# Side-chain recognition between a minibinder and a nucleoside phosphorylase domain

The target was a nucleoside phosphorylase domain-containing protein from Herpetosiphon.

Target sequence: MTFTITSLNTPFGLAMFATKNSPSGTLAILLDEPNPHAALYAAKTQGVSWIIEAVSMLPCDGLLQPDDILIPDQLVDLTQQRASTFFRNRGYGFVGQNPVWCPDLRSSLLSAAQSVSQRVFSRGTLAVGEATTTLEAAQSWQAHGLSQSAAPAAYLAKELELCYAVVGIVGTAASTLGNTLIAAVAQHLPSSTSCNCRQTMQSARDRGLIGDDWRTWIGE

Starting minibinder sequence: MKRFSDEAMLALLMKLSEKTIKALLENLGLKVDEPVEVKLEDITREQMEKFLEEVKKGKEEGGKGIFKNQTEEEFEESIKNLEEFLEENK

The two are predicted to dock like this:
């Protein structure tokens, strides 16, 4: 099985990412994604089962070194003025964001990361900020790493009932290690879903607020 | 027909900008206004060599056609990454 360049226009702009088919569904790979609205919309359109994002990360914790891998289980959102929802002015109620990362994909990432590195941190807090966000700001929230992506992607994935998780690489995700990790994750995808990611909008369904066509959830 | 491994192509794509990848797809004859899927194993060395020459030509012509809105800095970065890729993957 090979990776595929997948590209399509969405109401949020052009989406472009790598995909790979597997027996358990299609994997989409995001890398420091600057337009998560377009990316998540396109992933939903394409019927993607698994979304993993590799992010370049600054080390906030003194134990982290270049090329360390963090598979975070928590998120601190330090971003400013990013649109954080597909659902402007929609009365759907609470969309469950806990756990913020798909636990099935976090397990897959851990297995893949351990196959390619001796320095894998299986838990921790990723802070997401702007280019101007200081390490001091992230450290005040006791974050382990600081990136510029993964928020609002994490929230948007939940809104479209998509499985999404992130892996942080200290330094640049666009590296030999990042490439090796991405290739490895395709060999460790979940065989089935045990998470609740694909049911995050069930309350809205039960209340009759949304129908079967997810495109109608978003509005124009 | 000479091909690249998935690993080599993925490494290149991780280094190229979205604008450059869009230009690559258009150079392959694809319309990115429509849904596009291209297997990495199907991209040949000849196609990548042709694309590198088109990027160099686009730089000389000041960003026309498939290179609309590319800056000199973006051209230089794309050329560097493509030349390194082709040299490393003979």
């Amino acid at each position: 099985m090979t990776f595929t360049i997948t590209s399509l226009n969405t109401p949020f702009g052009l989406a472009m990412f790598a995909t790979k088919n597997s027996p358990s569904g299609t994997l989409a790979i995001l890398l420091d994604e600057p337009n998560p609205h377009a990316a998540l919309y396109a992933a939903k359109t394409q019927g993607v089962s698994w979304i993993i994002e590799a992010v370049s990360m600054l080390p906030c914790d003194g134990l982290l070194q270049p090329d360390d891998i963090l598979i975070p289980d928590q998120l601190v959102d330090l971003t400013q003025q990013r649109a954080s929802t597909f659902f402007r002015n929609r009365g759907y109620g609470f969309v469950g964001q806990n756990p913020v990362w798909c636990p099935d994909l976090r397990s897959s990432l851990l297995s893949a990361a351990q196959s390619v590195s001796q320095r894998v941190f299986s838990r921790g807090t990723l802070a997401v900020g702007e280019a101007t966000t200081t390490l001091e700001a992230a450290q005040s929230w006791q974050a382990h790493g600081l990136s510029q992506s993964a928020a609002p992607a994490a929230y948007l994935a939940k809104e479209l009932e998509l499985c999404y998780a992130v892996v942080g690489i200290v330094g640049t995700a666009a590296s030999t290690l990042g490439n090796t990790l991405i290739a490895a994750v395709a060999q460790h995808l979940p065989s089935s879903t045990s998470c609740n990611c694909r049911q995050t909008m069930q309350s809205a369904r039960d209340r009759g607020l949304i129908g079967d066509d997810w495109r109608t959830w978003i509005g124009e | 027909m000479k091909r690249f491994s998935d690993e080599a192509m993925l490494a290149l794509l991780m280094k190229l900008s979205e604008k450059t990848i869009k230009a690559l797809l258009e150079n392959l004859g694809l319309k990115v206004d429509e849904p596009v899927e291209v297997k990495l194993e199907d991209i040949t060395r000849e196609q990548m060599e042709k694309f590198l020459e088109e990027v160099k030509k686009g730089k000389e012509e000041g960003g026309k056609g498939i290179f609309k809105n590319q800056t000199e800095e973006e051209f230089e970065e794309s050329i560097k990454n493509l030349e390194e890729f082709l040299e490393e993957n003979k």

Every structure and effect reported here comes from a model's predictions rather than from measurement.

## The target's N-terminal segment and the binder's first helix

The first design combined D6S and E37L. In the binder's first helix, D6 had hydrogen-bonded to target T2 and the backbone of F3, while E37, on the binder's strand, had rested against target T4. The design scored far below the starting sequence, which remained the baseline. Its placement on the target was uncertain; serine may have been too short to replace the aspartate, though the leucine could also have been responsible.

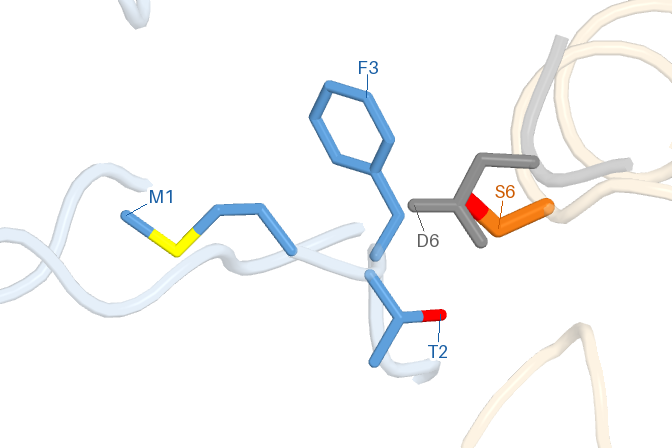
D6S near target M1, T2 and F3, with the old side chain in gray, the new one in orange and target residues in blue. Each close-up shows one of several predicted models, with close polar atoms joined by dashes; the description keeps to bonds found in a majority of the models.

V38H and K39Y altered the binder's strand, where V38 had exchanged backbone hydrogen bonds with target I5 and K39 had leaned on target T2. The pair was predicted to bind much more weakly. No reliable complex emerged, perhaps because bulky rings disturbed the strand pairing.

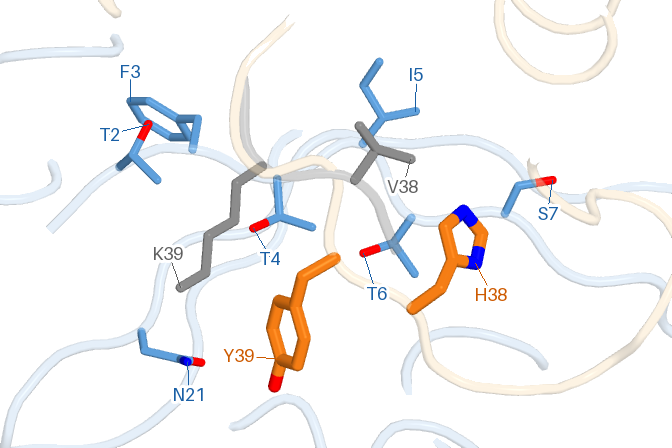
V38H and K39Y laid onto the baseline's pose, beside target T2 through S7.

L10Y and L13I changed hydrophobic residues of the first helix. L10 had packed against target F3, N179 and I182, and L13 against target I5. This design ranked far lower and had no well-defined binding mode. Tyrosine adds bulk and isoleucine branches near the backbone, so either might have spoiled the fit.

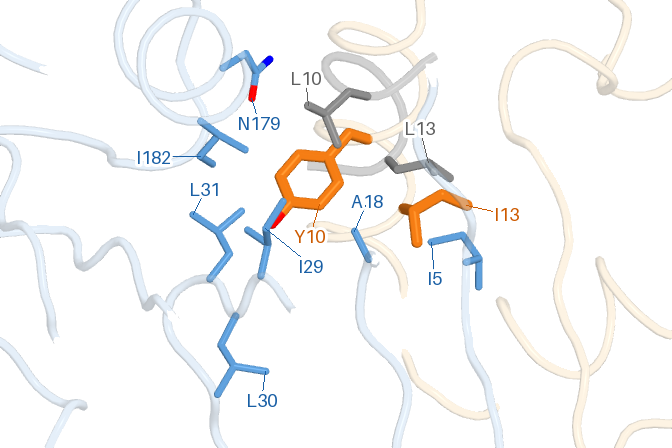
L10Y and L13I with target I5, L31, N179 and I182.

L40I acted alone in the loop after the binder's strand, where leucine had packed on target F3 and I5 and bonded to F3 backbone to backbone. It greatly underperformed the baseline in silico. Isoleucine kept those contacts and added target T4, so lost contacts were no explanation. Its branched beta carbon may have suited the site poorly.

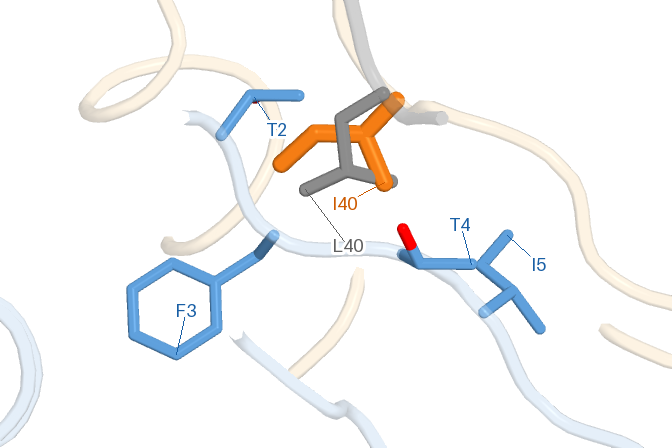
L40I beside target T2, F3, T4 and I5.

L10M and V38L replaced the leucine against target F3, N179 and I182 and the valine paired with target I5. The design was predicted to bind far worse. It could not be placed with confidence, which suggested that hydrophobicity alone was insufficient at one or both sites.

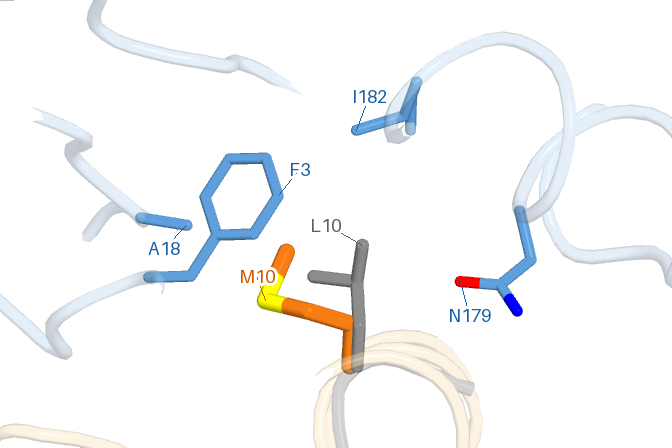
L10M laid onto the baseline's pose, near target F3, N179 and I182.

## The binder's loops, strand and adjoining helix

D33N neutralized a loop residue that had only grazed target N9. The design scored far below the baseline. Asparagine made no persistent contact with the target, and so small a change at the interface left the size of the drop unexplained.

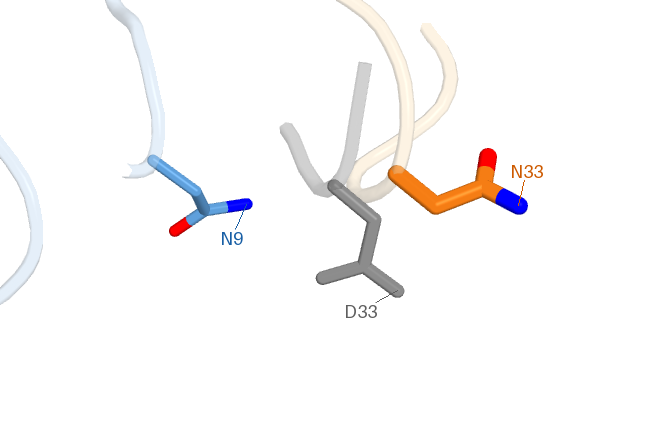
D33N and target N9.

The next design paired L10S, at the contact with target F3, N179 and I182, with K39Y, beside target T2. Its predicted binding was much weaker. The complex was poorly defined; a small polar serine would plausibly leave hydrophobic surface uncovered, but its effect could not be separated from the tyrosine's.

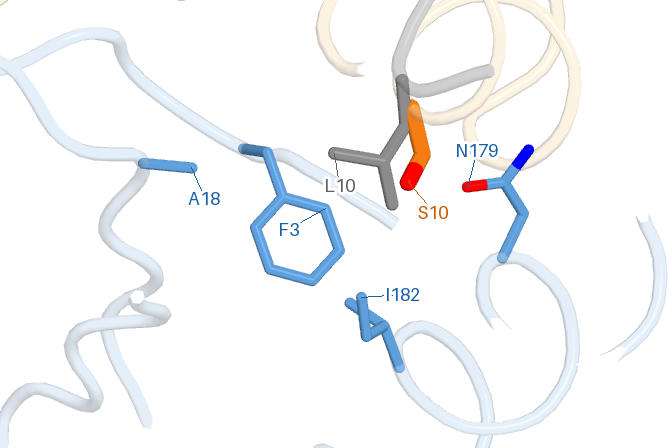
L10S near target F3, N179 and I182.

L13M and E37K replaced the helix leucine on target I5 and the strand glutamate on target T4. The design outperformed the baseline in silico, and both substitutions were carried forward. M13 still packed on I5, while K37 lay across target T4 and T6 and hydrogen-bonded to target Q46. Lysine's long chain and terminal hydrogen-bond donor seemed suited to this polar surface, although the methionine may also have contributed.

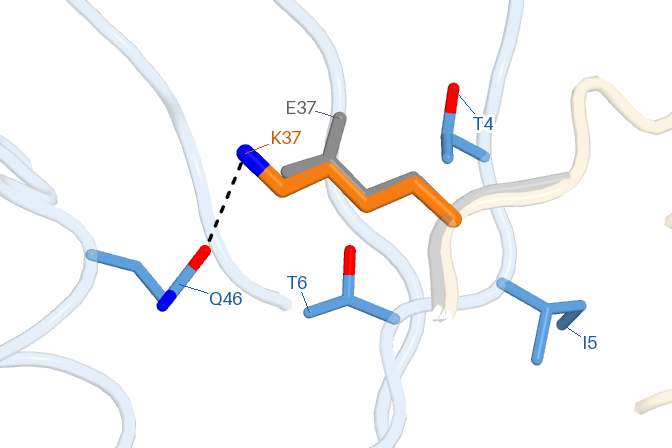
E37K with target T4, T6 and Q46.

D6Y replaced the aspartate that touched target T2 and hydrogen-bonded to the backbone of target F3. It ranked far lower than the new baseline. The model found no dependable arrangement, suggesting that a large aromatic ring could not stand in for a compact carboxylate here.

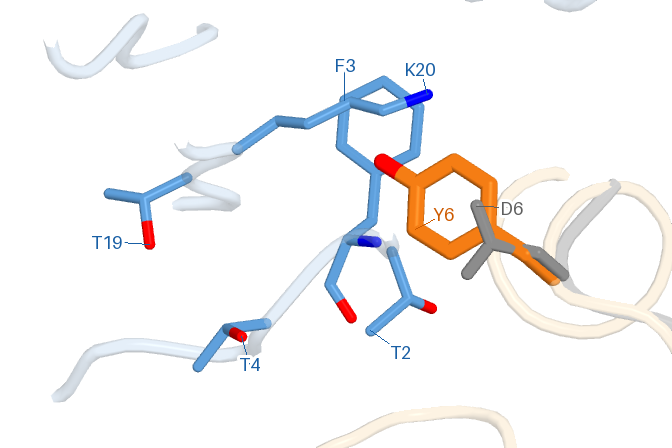
D6Y laid onto the baseline's pose, near target T2, F3 and K20.

V38Y and L40R changed residues whose backbones paired with target I5 and F3, respectively; L40 had also packed on both. The design was predicted to bind far worse. Its docking was uncertain, possibly because tyrosine crowded the strand or arginine brought charge into a hydrophobic patch.

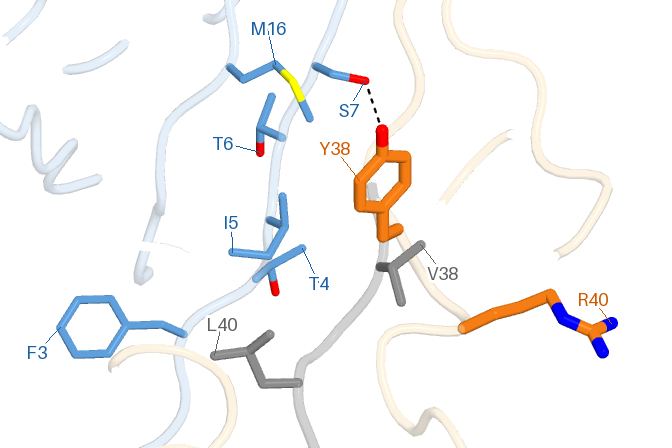
V38Y and L40R with target F3, I5 and M16.

## The helix contact around target N179 and the paired strands

A11E and M14L both lay in the first helix. A11 had touched target N179 and hydrogen-bonded to it through the backbone, and M14 had spanned target L31, A174, N179 and I182. The design scored below the baseline. Glutamate still touched N179 but lacked the hydrogen bond, and leucine reached only L31. Methionine's longer, flexible chain probably covered this patch better, though either loss could have mattered.

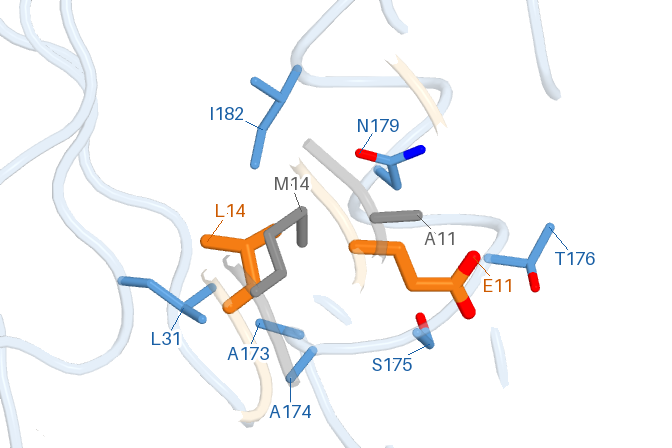
M14L and A11E near target L31, A174, N179 and I182.

V36S altered a strand residue whose backbone paired with target S7. It was predicted to bind more weakly. Serine preserved the pairing and even added a hydrogen bond to S7. Valine favors strand conformations more than serine does, which may have outweighed the extra bond.

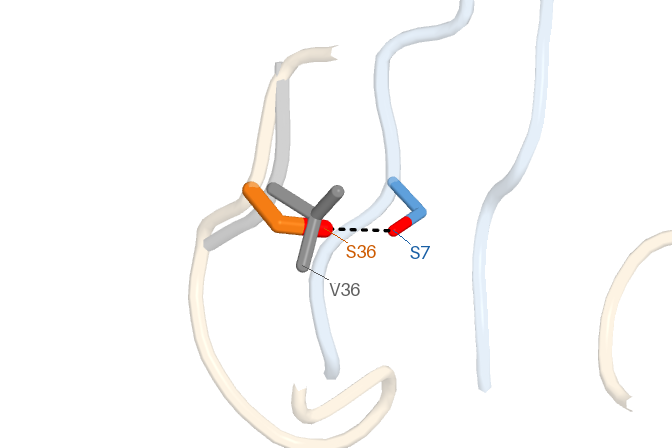
V36S opposite target S7.

K39P and L40F changed the end of the binder's strand, where K39 had rested on target T2 and L40 on target F3 and I5. The design ranked higher and became the baseline. Proline only brushed the target, whereas F40 kept the backbone bond to F3 and packed on F3, T4 and I5. Elsewhere, binder M13 gained target F17 and A18, and binder E7 gained target A183, while binder D6 lost its packing on T2 and its bond to F3. The ring may have filled the site better, or proline may have stiffened the chain; neither was tested alone.

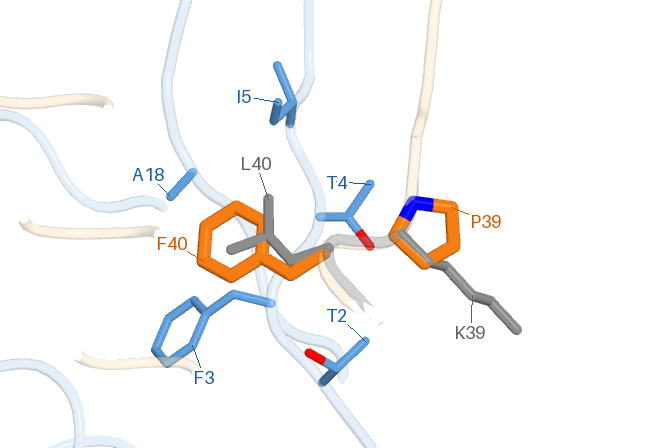
L40F and K39P beside target T2, F3, T4 and I5.

## The flanking loops and both binder helices

E34S and I43Y lay in the loops on either side of the binder's strand, where the old residues had made only glancing contact with target S7 and I5, respectively. The pair underperformed heavily in silico. No trustworthy pose remained, a result those faint contacts did not account for.

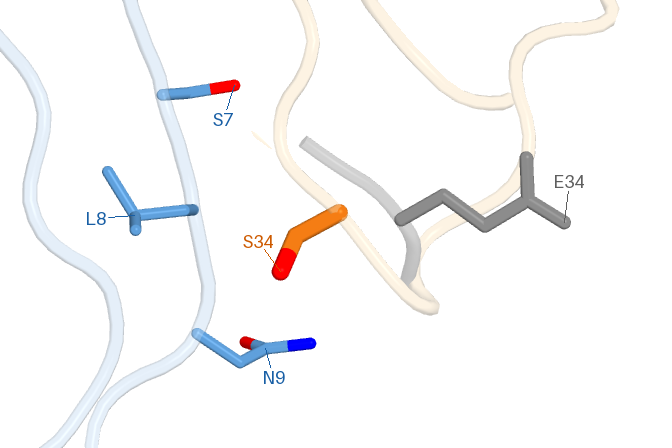
E34S near target S7, L8 and N9.

L10V shortened the leucine on target F3 and I182, and V38T added a hydroxyl at the position paired with target I5. The design scored far below the baseline. Its position on the target was unresolved; reduced reach or added polarity could each have weakened hydrophobic packing.

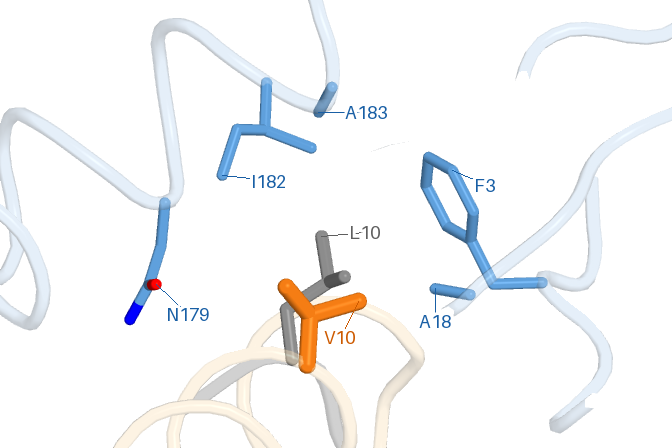
L10V with target F3, N179 and I182.

D6E and L10A were combined in the first helix. D6 had hydrogen-bonded to target T2 and touched F3, and L10 had packed on target F3 and I182. Predicted binding was far weaker. The model gave no convincing complex, perhaps because glutamate misplaced the carboxylate or alanine left a gap.

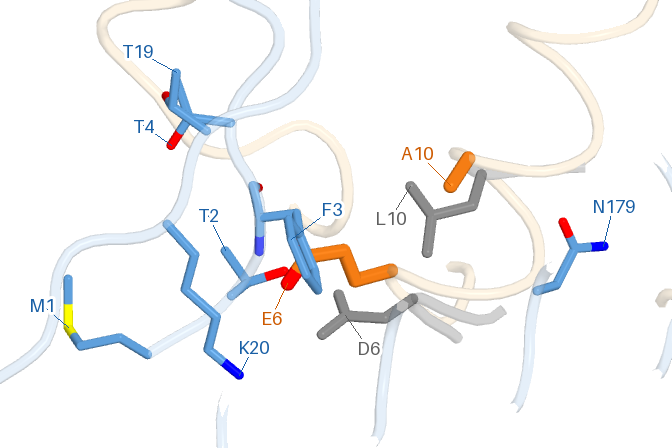
D6E and L10A laid onto the baseline's pose, near target T2, F3 and N179.

E18I, in the binder's second helix, replaced a glutamate lying on target L14 and M16. The design was predicted to bind more tightly and became the baseline. Isoleucine touched the same residues, and binder K22 regained contact with target L14. A nonpolar side chain probably matched this oily surface better than a charged one.

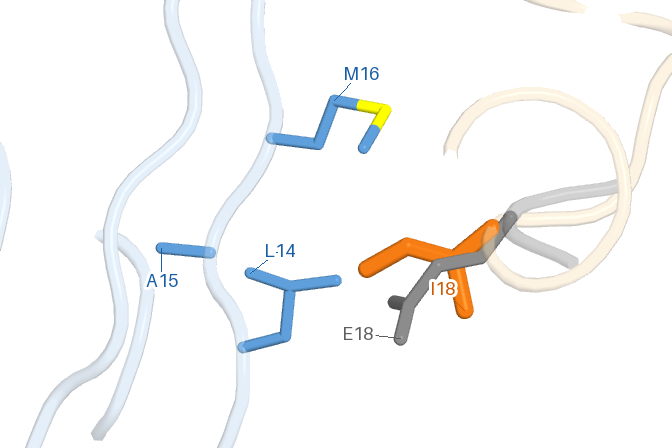
E18I against target L14, A15 and M16.

I18Y and F40Y put tyrosine in place of the isoleucine on target L14 and M16 and the phenylalanine on target F3, T4 and I5. The design ranked far lower. It lacked a credible pose, possibly owing to excess bulk at position 18 or a poorly accommodated hydroxyl at either site.

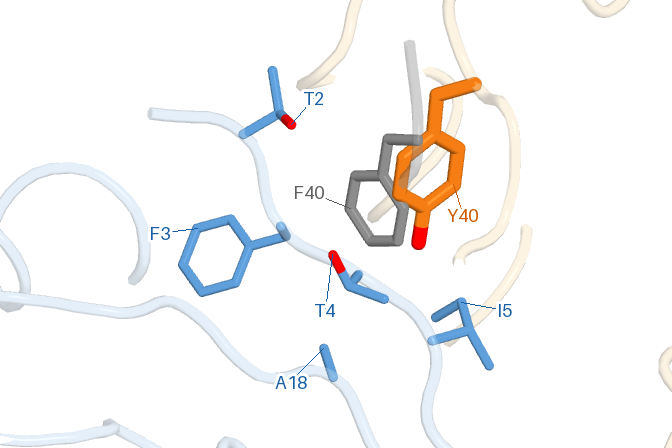
F40Y near target F3, T4 and I5.

## The interface as a whole

The best design carried L13M, E18I, E37K, K39P and L40F. It scored far above the starting sequence, and its interface was modelled with confidence.

Final sequence: MKRFSDEAMLALMMKLSIKTIKALLENLGLKVDEPVKVPFEDITREQMEKFLEEVKKGKEEGGKGIFKNQTEEEFEESIKNLEEFLEENK

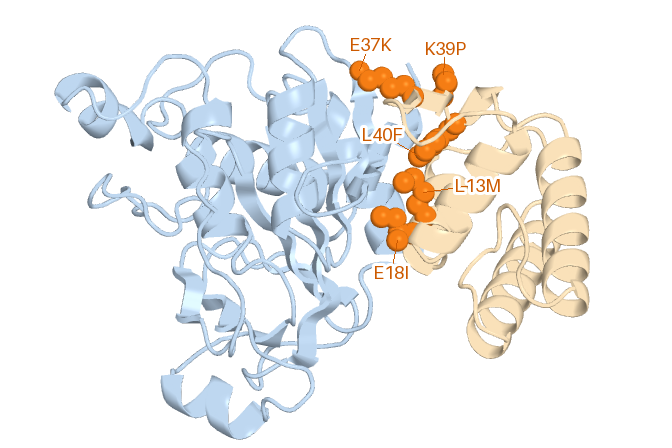
The final complex, with the target in pale blue, the binder in pale orange and side chains that differ from the start as orange spheres.

The predictions favored a binder that paired with the target's N-terminal segment, with V36, V38 and F40 bonding to the backbone of target S7, I5 and F3. Hydrophobic side chains surrounded this pairing: binder F40 on target F3 and I5, M13 on I5, F17 and A18, L10 on I182, M14 on L31 and A174, and I18 on L14 and M16. Polar contacts came from a compact aspartate at binder position 6, bonded to target T2, and a long lysine at 37, reaching target Q46. Proline at 39 was favored together with F40.

Single substitutions argued against tyrosine at binder position 6, glutamate at 18, asparagine at 33, serine at 36 and isoleucine at 40. Every design that replaced L10 or V38 also ranked far lower, although always with a second substitution present, so keeping both was the cautious choice. Overall, the predictions favored closely fitting nonpolar side chains around an undisturbed strand, and an added contact did not by itself mean better predicted binding.